# Antibody Fv variants against a bacterial minor tail protein

The target was a minor tail protein from bacteria.

Target sequence: MSNIKIKDPQALKDYVIEWEDWLDGDTIATSTWTAPAGITVENESSTQTTATIWLSGGTLGAEYALVNHIITAAGREQDQTLTIRIRSR

Starting Fv, with heavy chain (HC) and light chain (LC) each numbered sequentially: VH: QVQLQESGPGLVKPSQTLSLTCSFSGFSLSDDNYEVGWIRQPSGKGLEWLAHIDSEDKKDYNPSLKSRLTISKDTSKNQVSLKITSVTAADTAVYFCAHRSFGSLYRYYWGQGTLVTVSS VL: DIQMTQSTSSLSASVGDRVTITCRASQSVNGALNWYQQKPGKAVKLLIYYANNLNSGVPSRFSGSGSGTDYTLTISSLQQEDFATYFCQQIYLLVYTFGQGTKLEIK

Predicted starting complex, target first:
């Protein structure tokens, strides 16, 4: 599963991190996202095994590292980074 | 640990096509979440980014050179290639390839570089 | 393009000195900045990635700091093997530009 994604600057689009393989039967209790300046977080959600972020904006040619931090039902914690590259289509 | 090795022709005549190859160990081009790029350093000058190709075959090129550059990868040979057409003396440089992982953090591993001289 | 300026092209220092090297971007790079070391005839070595992360195998005397447009590489106690040229690179916006380098020389 790739954590490098393309976004058109004018798009409002969702991106998903699939945590199932790392969880190994555990479940997500909390999911938080940290975004750098210049890209807009419109919404966030999670399931027991996935974390979703909705993004708008971004500067053409730039990239943004969005960090998803989870705490599991078993009390484990982990980060994964979603890299969004802004390109024209 | 990822290791990279550049291979190039050493000497190229003006107007010819320069072909460079980057070979890898400790890493497979069939993996996910990576990018391989090319950077050059003319003698006594600064570093200049040229192009990169990612694990999904997405490519970006330096716009000032885009018409002359082609980056590609060959997963079966575990190699990334760069071609530069219509070379001039301005293309004389040490050429580096570099690998970047998009896992938890941004880290670059660089090759040792290969000198290419454009001379008649 | 984002211009990366290292205001000092050459710096003389002695073993044991605390050394700072600065890098300024023409616009914010959101912490997406790496520091590299290059010795004559040697490969480029990553020291610091994403502003302040120490790369594996790099001595703890190296550190990075800064945000927005202003970034600093610090060597807390200079060693003989640290005499080299140091470059910054922004990885925020294409084209991924480099500073022109700061050569650190023995006094």
């Amino acid at each position: 599963m790739s954590n490098i994604k393309i976004k058109d600057p004018q798009a409002l689009k969702d991106y998903v991190i699939e945590w199932e393989d790392w969880l190994d039967g555990d479940t997500i209790a909390t999911s938080t996202w940290t975004a750098p300046a210049g890209i807009t977080v419109e919404n966030e959600s999670s399931t027991q095994t996935t974390a979703t972020i909705w993004l708008s904006g971004g500067t053409l040619g730039a990239e943004y590292a969005l960090v998803n931090h989870i705490i599991t039902a078993a009390g484990r914690e982990q980060d994964q980074t979603l890299t969004i590259r802004i390109r024209s289509r | 640990q990822v290791q990279l090795q550049e291979s190039g022709p050493g000497l190229v005549k003006p107007s010819q096509t320069l072909s460079l190859t980057c070979s890898f160990s400790g890493f497979s081009l069939s993996d996910d979440n990576y990018e391989v790029g090319w950077i050059r350093q003319p003698s006594g000058k600064g570093l200049e980014w040229l192009a990169h190709i990612d694990s999904e075959d997405k490519k970006d090129y330096n716009p000032s050179l885009k018409s002359r550059l082609t980056i590609s990868k060959d997963t079966s040979k575990n190699q990334v290639s760069l071609k530069i057409t219509s070379v001039t003396a301005a293309d004389t440089a040490v050429y580096f390839c570099a690998h970047r992982s998009f896992g938890s953090l941004y880290r670059y591993y660089w090759g040792q570089g290969t000198l290419v001289t454009v001379s008649s | 393009d984002i211009q990366m300026t290292q205001s000092t092209s050459s710096l003389s220092a002695s073993v044991g000195d605390r050394v700072t090297i600065t890098c300024r971007a023409s616009q914010s790079v959101n912490g997406a900045l790496n520091w590299y070391q290059q010795k004559p005839g040697k490969a480029v070595k990553l020291l610091i990635y994403y502003a302040n992360n120490l790369n594996s195998g790099v001595p703890s005397r190296f550190s990075g700091s800064g945000s927005g447009t202003d970034y600093t590489l610090t060597i807390s106690s200079l060693q003989q093997e640290d005499f080299a040229t140091y470059f910054c690179q922004q990885i925020y916006l294409l084209v991924y530009t480099f500073g022109q380098g700061t050569k650190l020389e023995i006094k």

All structures and effects on binding described here came from computational prediction, and none from a laboratory measurement.

## 1. HC Asn33Asp

With HC Asn33Asp, predicted affinity was greatly diminished versus the starting design, which remained the reference. In CDR-H1, Asn33 had rested against target Ser2 and hydrogen-bonded to the backbone of target Met1 and Asn3. The variant could not be placed reliably on the target. Aspartate has a similar shape but adds a negative charge and lacks the amide donor, which may have mattered in this particular background.

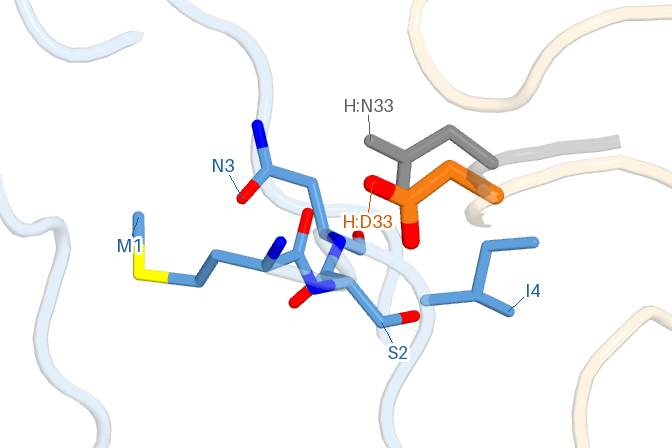
HC Asn33Asp overlaid on the earlier design's pose, with the old side chain in gray, the new one in orange and target Met1, Ser2, Asn3 and Ile4 in blue. These views use one predicted model apiece and draw its polar contacts as dashes; a bond that most other predictions lack is treated as absent in the text.

## 2. HC Gly103Asp

Carrying HC Gly103Asp, the binder was predicted to bind better than the reference. This CDR-H3 glycine had made no consistent contact, and the aspartate only grazed target Asn3, while LC Tyr96 lost its hydrogen bond to target Glu63. These contacts did not explain the gain, although replacing a flexible glycine may have steadied the loop. The variant became the reference.

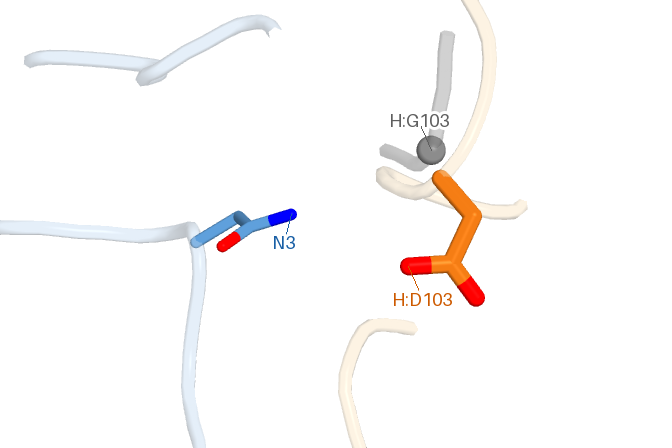
HC Gly103Asp beside target Asn3.

## 3. LC Tyr50Ile

For LC Tyr50Ile, the direction of predicted binding was steeply downward. The CDR-L2 tyrosine had no persistent contact with the target, yet the variant yielded no dependable binding orientation, so direct contacts offered no explanation. The flat aromatic ring may have supported neighboring loops in a way that a branched aliphatic side chain could not. Tyr50 was kept.

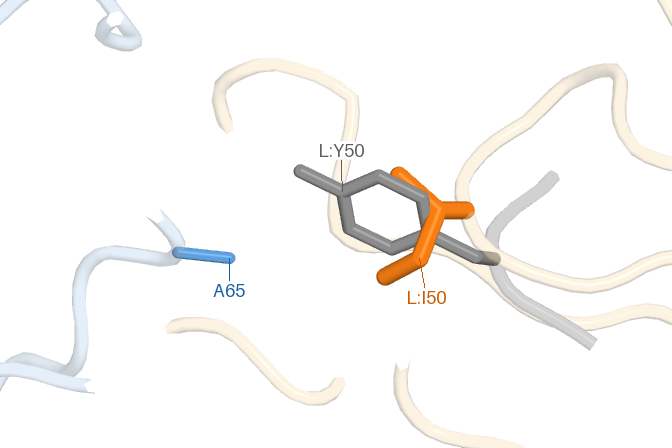
LC Tyr50Ile with target Ala65.

## 4. HC Glu56Asp

When HC Glu56Asp was applied, modelled binding persisted essentially unchanged. In CDR-H2, Glu56 had both leaned against target Ser2 and hydrogen-bonded to it. The shorter aspartate gave up the packing but preserved the bond and the charge, suggesting that the extra methylene contributed little. The replacement was not carried forward.

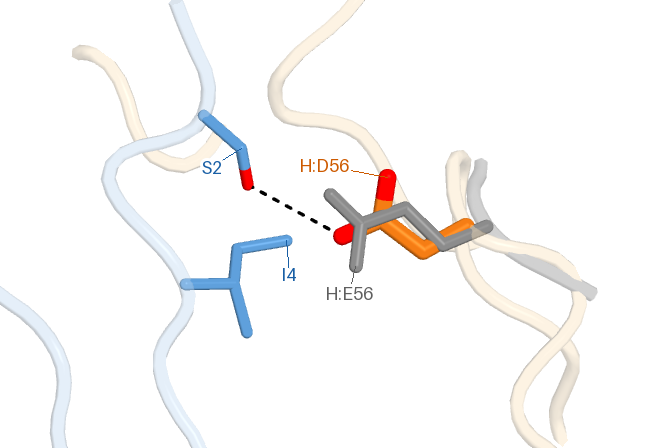
HC Glu56Asp with target Ser2 and Ile4.

## 5. LC Tyr92Phe

As for LC Tyr92Phe, the binder ended up with about the same predicted affinity as before. In CDR-L3, Tyr92 had lain against target Ala62 and Tyr64, hydrogen-bonded to the latter and formed a main-chain hydrogen bond with target Glu63. Phenylalanine kept everything except the bond to Tyr64, so the hydroxyl appeared dispensable. The reference retained tyrosine.

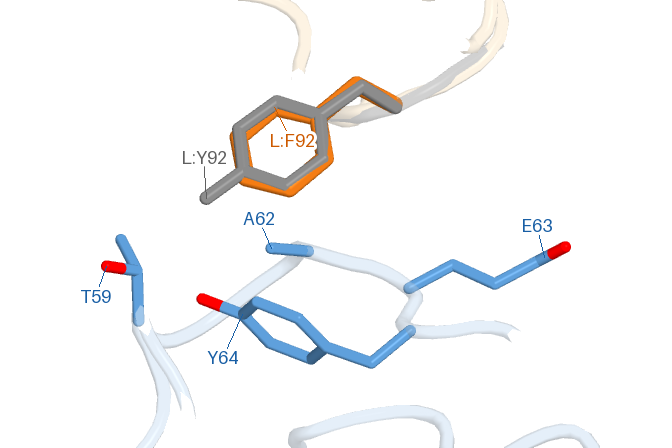
LC Tyr92Phe with target Thr59, Ala62, Glu63 and Tyr64.

## 6. HC Phe102Trp + HC Tyr106His

HC Phe102Trp + HC Tyr106His, when placed in the reference, caused a large unfavorable shift in predicted binding. In CDR-H3, tryptophan covered target Ile4, Thr83 and Arg85 as phenylalanine had, whereas histidine lost the packing and hydrogen bond that Tyr106 had made with target Glu63.

Elsewhere, HC His52 gained a hydrogen bond to target Arg85, and LC Tyr50 reached target Glu63 and Ala65. However, HC Glu56 lost its bond to target Ser2, and LC Asn30 its packing against target Ala37. Added bulk at 102 and shorter reach at 106 were both plausible causes, and neither replacement was kept.

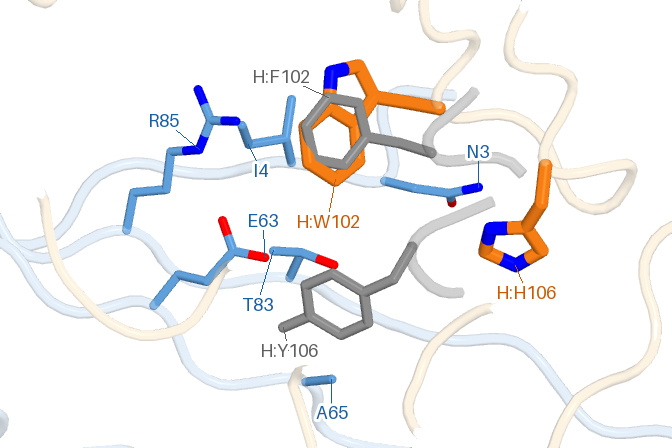
HC Phe102Trp + HC Tyr106His with target Ile4, Glu63, Ala65, Thr83 and Arg85.

## 7. HC Asn33Leu

With HC Asn33Leu, computed affinity fell far below that of the reference, which was retained. Asn33 had nestled against target Ser2 and Asn3, hydrogen-bonding to Ser2 and to the backbone of target Met1 and Asn3. Leucine merely brushed Ser2. The bonds from HC Asp32 to Met1 and HC Glu56 to Ser2 also disappeared, as did the packing of HC Phe102 against target Thr83. The target's N-terminal segment probably needed a polar partner here, which leucine could not provide despite its similar size.

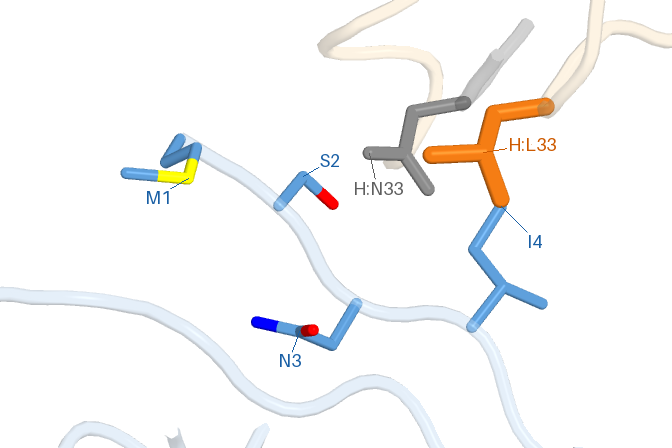
HC Asn33Leu with target Met1, Ser2, Asn3 and Ile4.

## 8. HC Asp32Phe + HC Asn33Leu

Carrying HC Asp32Phe + HC Asn33Leu, the binder was predicted to bind far worse than the reference. Phe32 found no lasting contact to replace the bond from Asp32 to the target Met1 backbone. Leu33 sat against target Ser2 but made none of the asparagine's hydrogen bonds. HC Glu56 again lost its bond to Ser2, and LC Asn30 its packing against target Ala37. Because Asn33Leu alone had already been costly, the part played by Asp32Phe was unresolved. Both were set aside.

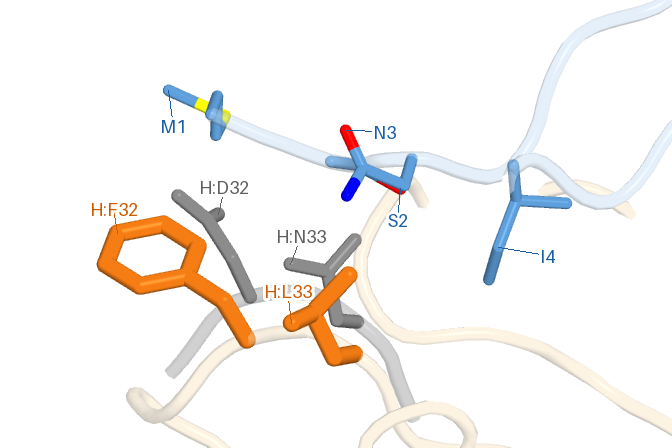
HC Asp32Phe + HC Asn33Leu with target Met1, Ser2, Asn3 and Ile4.

## 9. HC Phe102Gly

For HC Phe102Gly, predicted binding moved upward. The phenyl ring had lain across target Ile4, Thr83 and Arg85, whereas glycine only skimmed target Asn3, Ile4 and Thr81. Other residues closed in: HC Glu35 met Ile4, and HC Asp32 gained packing against target Met1 and a main-chain hydrogen bond with target Ser2.

In exchange, HC Arg100 lost its salt bridge to target Glu63, HC Glu56 its bond to Ser2, and LC Asn30 its packing against target Ala37. Removing the ring may have let the target's N-terminal segment settle closer to the heavy chain, outweighing those losses. This variant, which also carried HC Gly103Asp, became the reference.

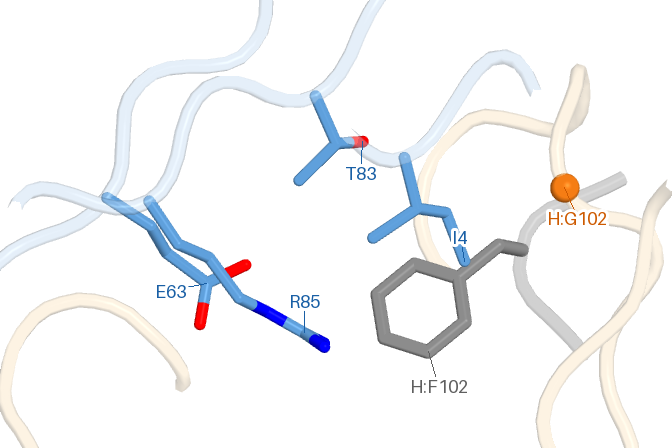
HC Phe102Gly with target Ile4, Glu63, Thr83 and Arg85.

## 10. HC Gly102His + LC Leu94Gln

When HC Gly102His + LC Leu94Gln was applied, modelled binding weakened greatly, and the arrangement of the complex became uncertain. Gly102 had made only glancing contacts, and Leu94 in CDR-L3 had formed a main-chain hydrogen bond with target Gly61. Glutamine could in principle have kept that bond, while histidine restored a ring at 102. Crowding was therefore plausible, but the replacements were not tested separately. The reference was unchanged.

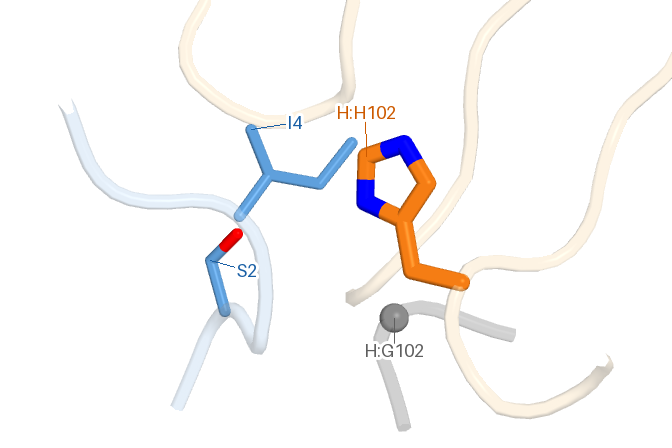
HC Gly102His with target Ser2 and Ile4.

## 11. HC Glu56Leu + LC Tyr92Lys

As for HC Glu56Leu + LC Tyr92Lys, the binder ended up with much poorer predicted binding and no well-defined position on the target. In the reference, Glu56 contacted target Ser2 and formed a salt bridge with target Lys5, which leucine could not reproduce. Lysine put a flexible, charged chain where the Tyr92 ring had covered target Ala62 and Tyr64. Either change could have been responsible, and neither was adopted.

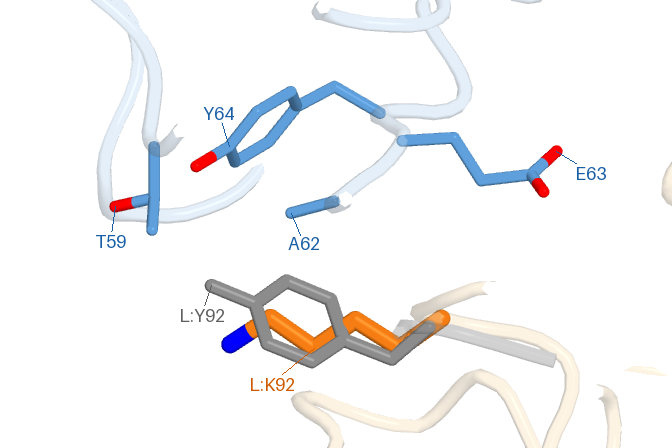
LC Tyr92Lys overlaid on the earlier design's pose, with target Thr59, Ala62, Glu63 and Tyr64.

## 12. HC Asp32Pro + LC Tyr92Phe

HC Asp32Pro + LC Tyr92Phe, when placed in the reference, left predicted binding about where it was. Proline gave up the aspartate's packing and hydrogen bond with target Met1 but preserved the main-chain bond with target Ser2. Phe92 once more lost only the hydrogen bond to target Tyr64. The contacts with Met1 thus seemed to matter little. The pair was not carried forward.

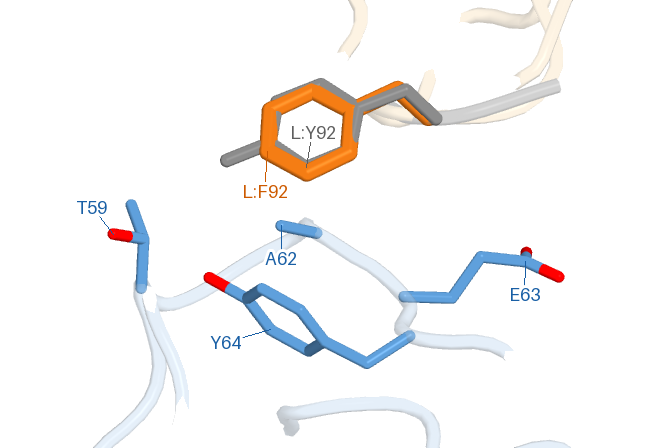
LC Tyr92Phe alongside target Thr59, Ala62, Glu63 and Tyr64.

## 13. HC Arg100Ser + HC Tyr106Asn

With HC Arg100Ser + HC Tyr106Asn, predicted affinity was sharply diminished, and no trustworthy complex emerged. Arg100 had rested on target Ile4 and hydrogen-bonded to target Thr83, despite lying near the like charge of target Arg85. Tyr106 had bonded to target Glu63 and lain against both it and target Ala65. Shortening both CDR-H3 side chains probably cost more than any relief of repulsion could repay, although their individual shares were unknown. The reference was retained.

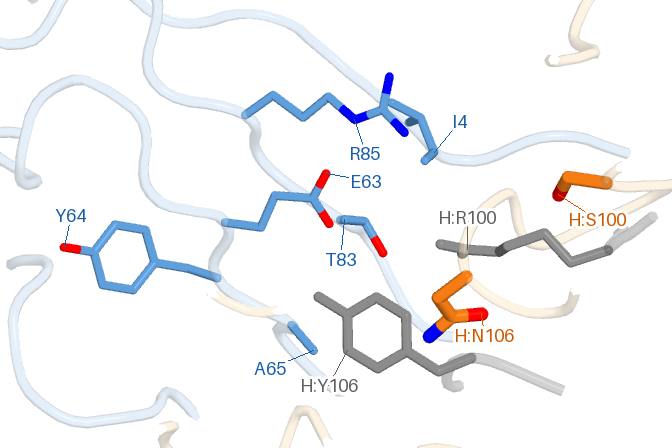
HC Arg100Ser + HC Tyr106Asn with target Ile4, Glu63, Ala65, Thr83 and Arg85.

## 14. HC Asn33Asp + HC Tyr34Phe

Carrying HC Asn33Asp + HC Tyr34Phe, the binder was expected to bind better than the reference. Asp33 kept the asparagine's packing against target Ser2 and its bond to the target Asn3 backbone, and added a hydrogen bond to Ser2. Phe34, like the tyrosine, only lightly touched target Ile4. HC Asp32 lost its contacts with target Met1 and Ser2.

The same aspartate had fared very poorly in variant 1. Here it was accompanied by Phe34 and by HC Gly102 and Asp103, any of which might have altered its surroundings, so the gain could not be assigned to either replacement alone. The variant became the reference.

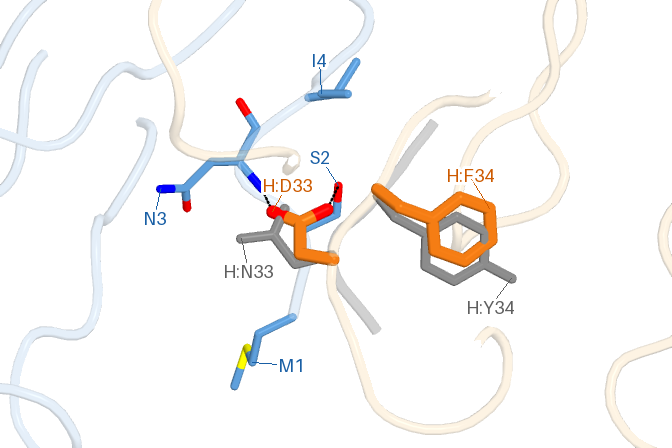
HC Asn33Asp + HC Tyr34Phe with target Met1, Ser2, Asn3 and Ile4.

## 15. LC Tyr92Ala

For LC Tyr92Ala, computed binding moved far downward, and the binder could not be positioned with confidence. Alanine removed the ring that had lain against target Ala62 and Tyr64, together with its hydroxyl. Since phenylalanine had been tolerated in variants 5 and 12, the ring was the likelier requirement. Tyr92 was kept.

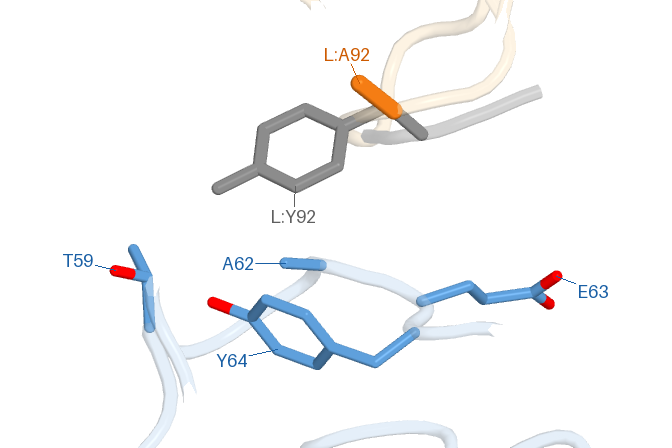
LC Tyr92Ala with target Thr59, Ala62, Glu63 and Tyr64.

## 16. LC Ile91Gly

When LC Ile91Gly was applied, predicted binding held about steady. Both isoleucine and glycine at this CDR-L3 position made only marginal contact with target Glu63, consistent with a minor role for the side chain. The salt bridge between HC Glu56 and target Lys5 was lost without evident cost. The replacement was not adopted.

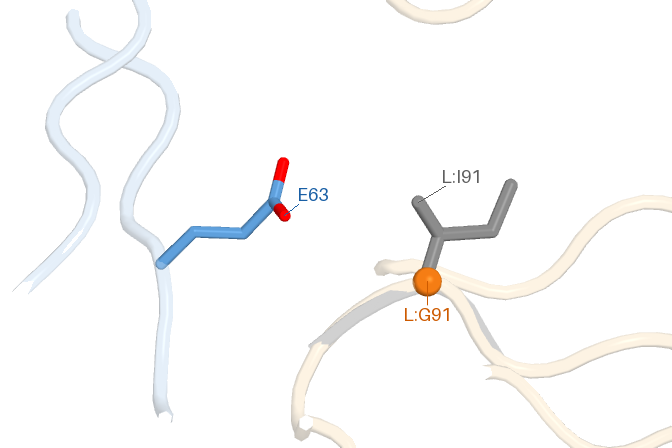
LC Ile91Gly with target Glu63.

## 17. HC Gly102Asn + LC Tyr50Phe

As for HC Gly102Asn + LC Tyr50Phe, the binder ended up binding far worse in the prediction and shifted on the target. Phe50 preserved the contact that Tyr50 by then made with target Ala65. Asn102 pressed against target Ser2, whereas glycine had lightly met target Asn3, Ile4 and Thr81. HC Asp33 lost its hydrogen bonds to Ser2 and Asn3, and HC His52 its bond to target Arg85. A side chain at 102 may have displaced the target's N-terminal segment, although an effect of Tyr50Phe could not be excluded. The reference was retained.

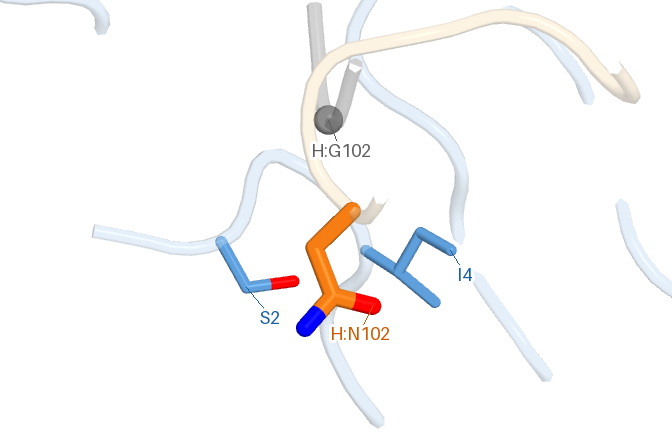
HC Gly102Asn with target Ser2 and Ile4.

## Final design and preferences of the target

Variant 14 ranked highest overall, with a confidently modelled interface and far better predicted binding than the starting design. It carried HC Asn33Asp + HC Tyr34Phe + HC Phe102Gly + HC Gly103Asp and an unchanged light chain.

Final sequence: VH: QVQLQESGPGLVKPSQTLSLTCSFSGFSLSDDDFEVGWIRQPSGKGLEWLAHIDSEDKKDYNPSLKSRLTISKDTSKNQVSLKITSVTAADTAVYFCAHRSGDSLYRYYWGQGTLVTVSS VL: DIQMTQSTSSLSASVGDRVTITCRASQSVNGALNWYQQKPGKAVKLLIYYANNLNSGVPSRFSGSGSGTDYTLTISSLQQEDFATYFCQQIYLLVYTFGQGTKLEIK

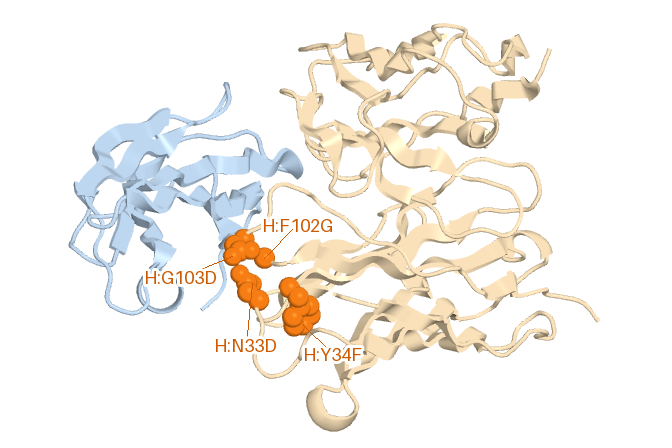
The whole final complex, with the target in pale blue, the binder in pale orange and the side chains that differ from the start as orange spheres.

The predictions favored a small hydrogen-bonding side chain at HC 33, facing target Ser2 and Asn3, and an aromatic ring at LC 92, against target Ala62 and Tyr64. In CDR-H3 they favored glycine at 102 and aspartate at 103, which in the final complex contacted target Asn3 and Gln80 and paired with the main chain of target Thr81. They also supported keeping the long side chains of HC Arg100 and Tyr106, although these were changed only in combinations. Acidic HC Glu35 and Asp60 formed salt bridges with target Arg85 and Arg87, respectively, and HC Leu105 covered target Val67 and Thr81, but these positions were never varied.

Predicted binding tolerated a shorter acid at HC 56, proline at HC 32, glycine at LC 91 and loss of the hydroxyl at LC 92. The predictions argued against leucine at HC 33, isoleucine at LC 50 and removal of the LC 92 ring, and less conclusively against restoring a side chain at HC 102. Aspartate at HC 33 was favored only in the company of HC Phe34, Gly102 and Asp103.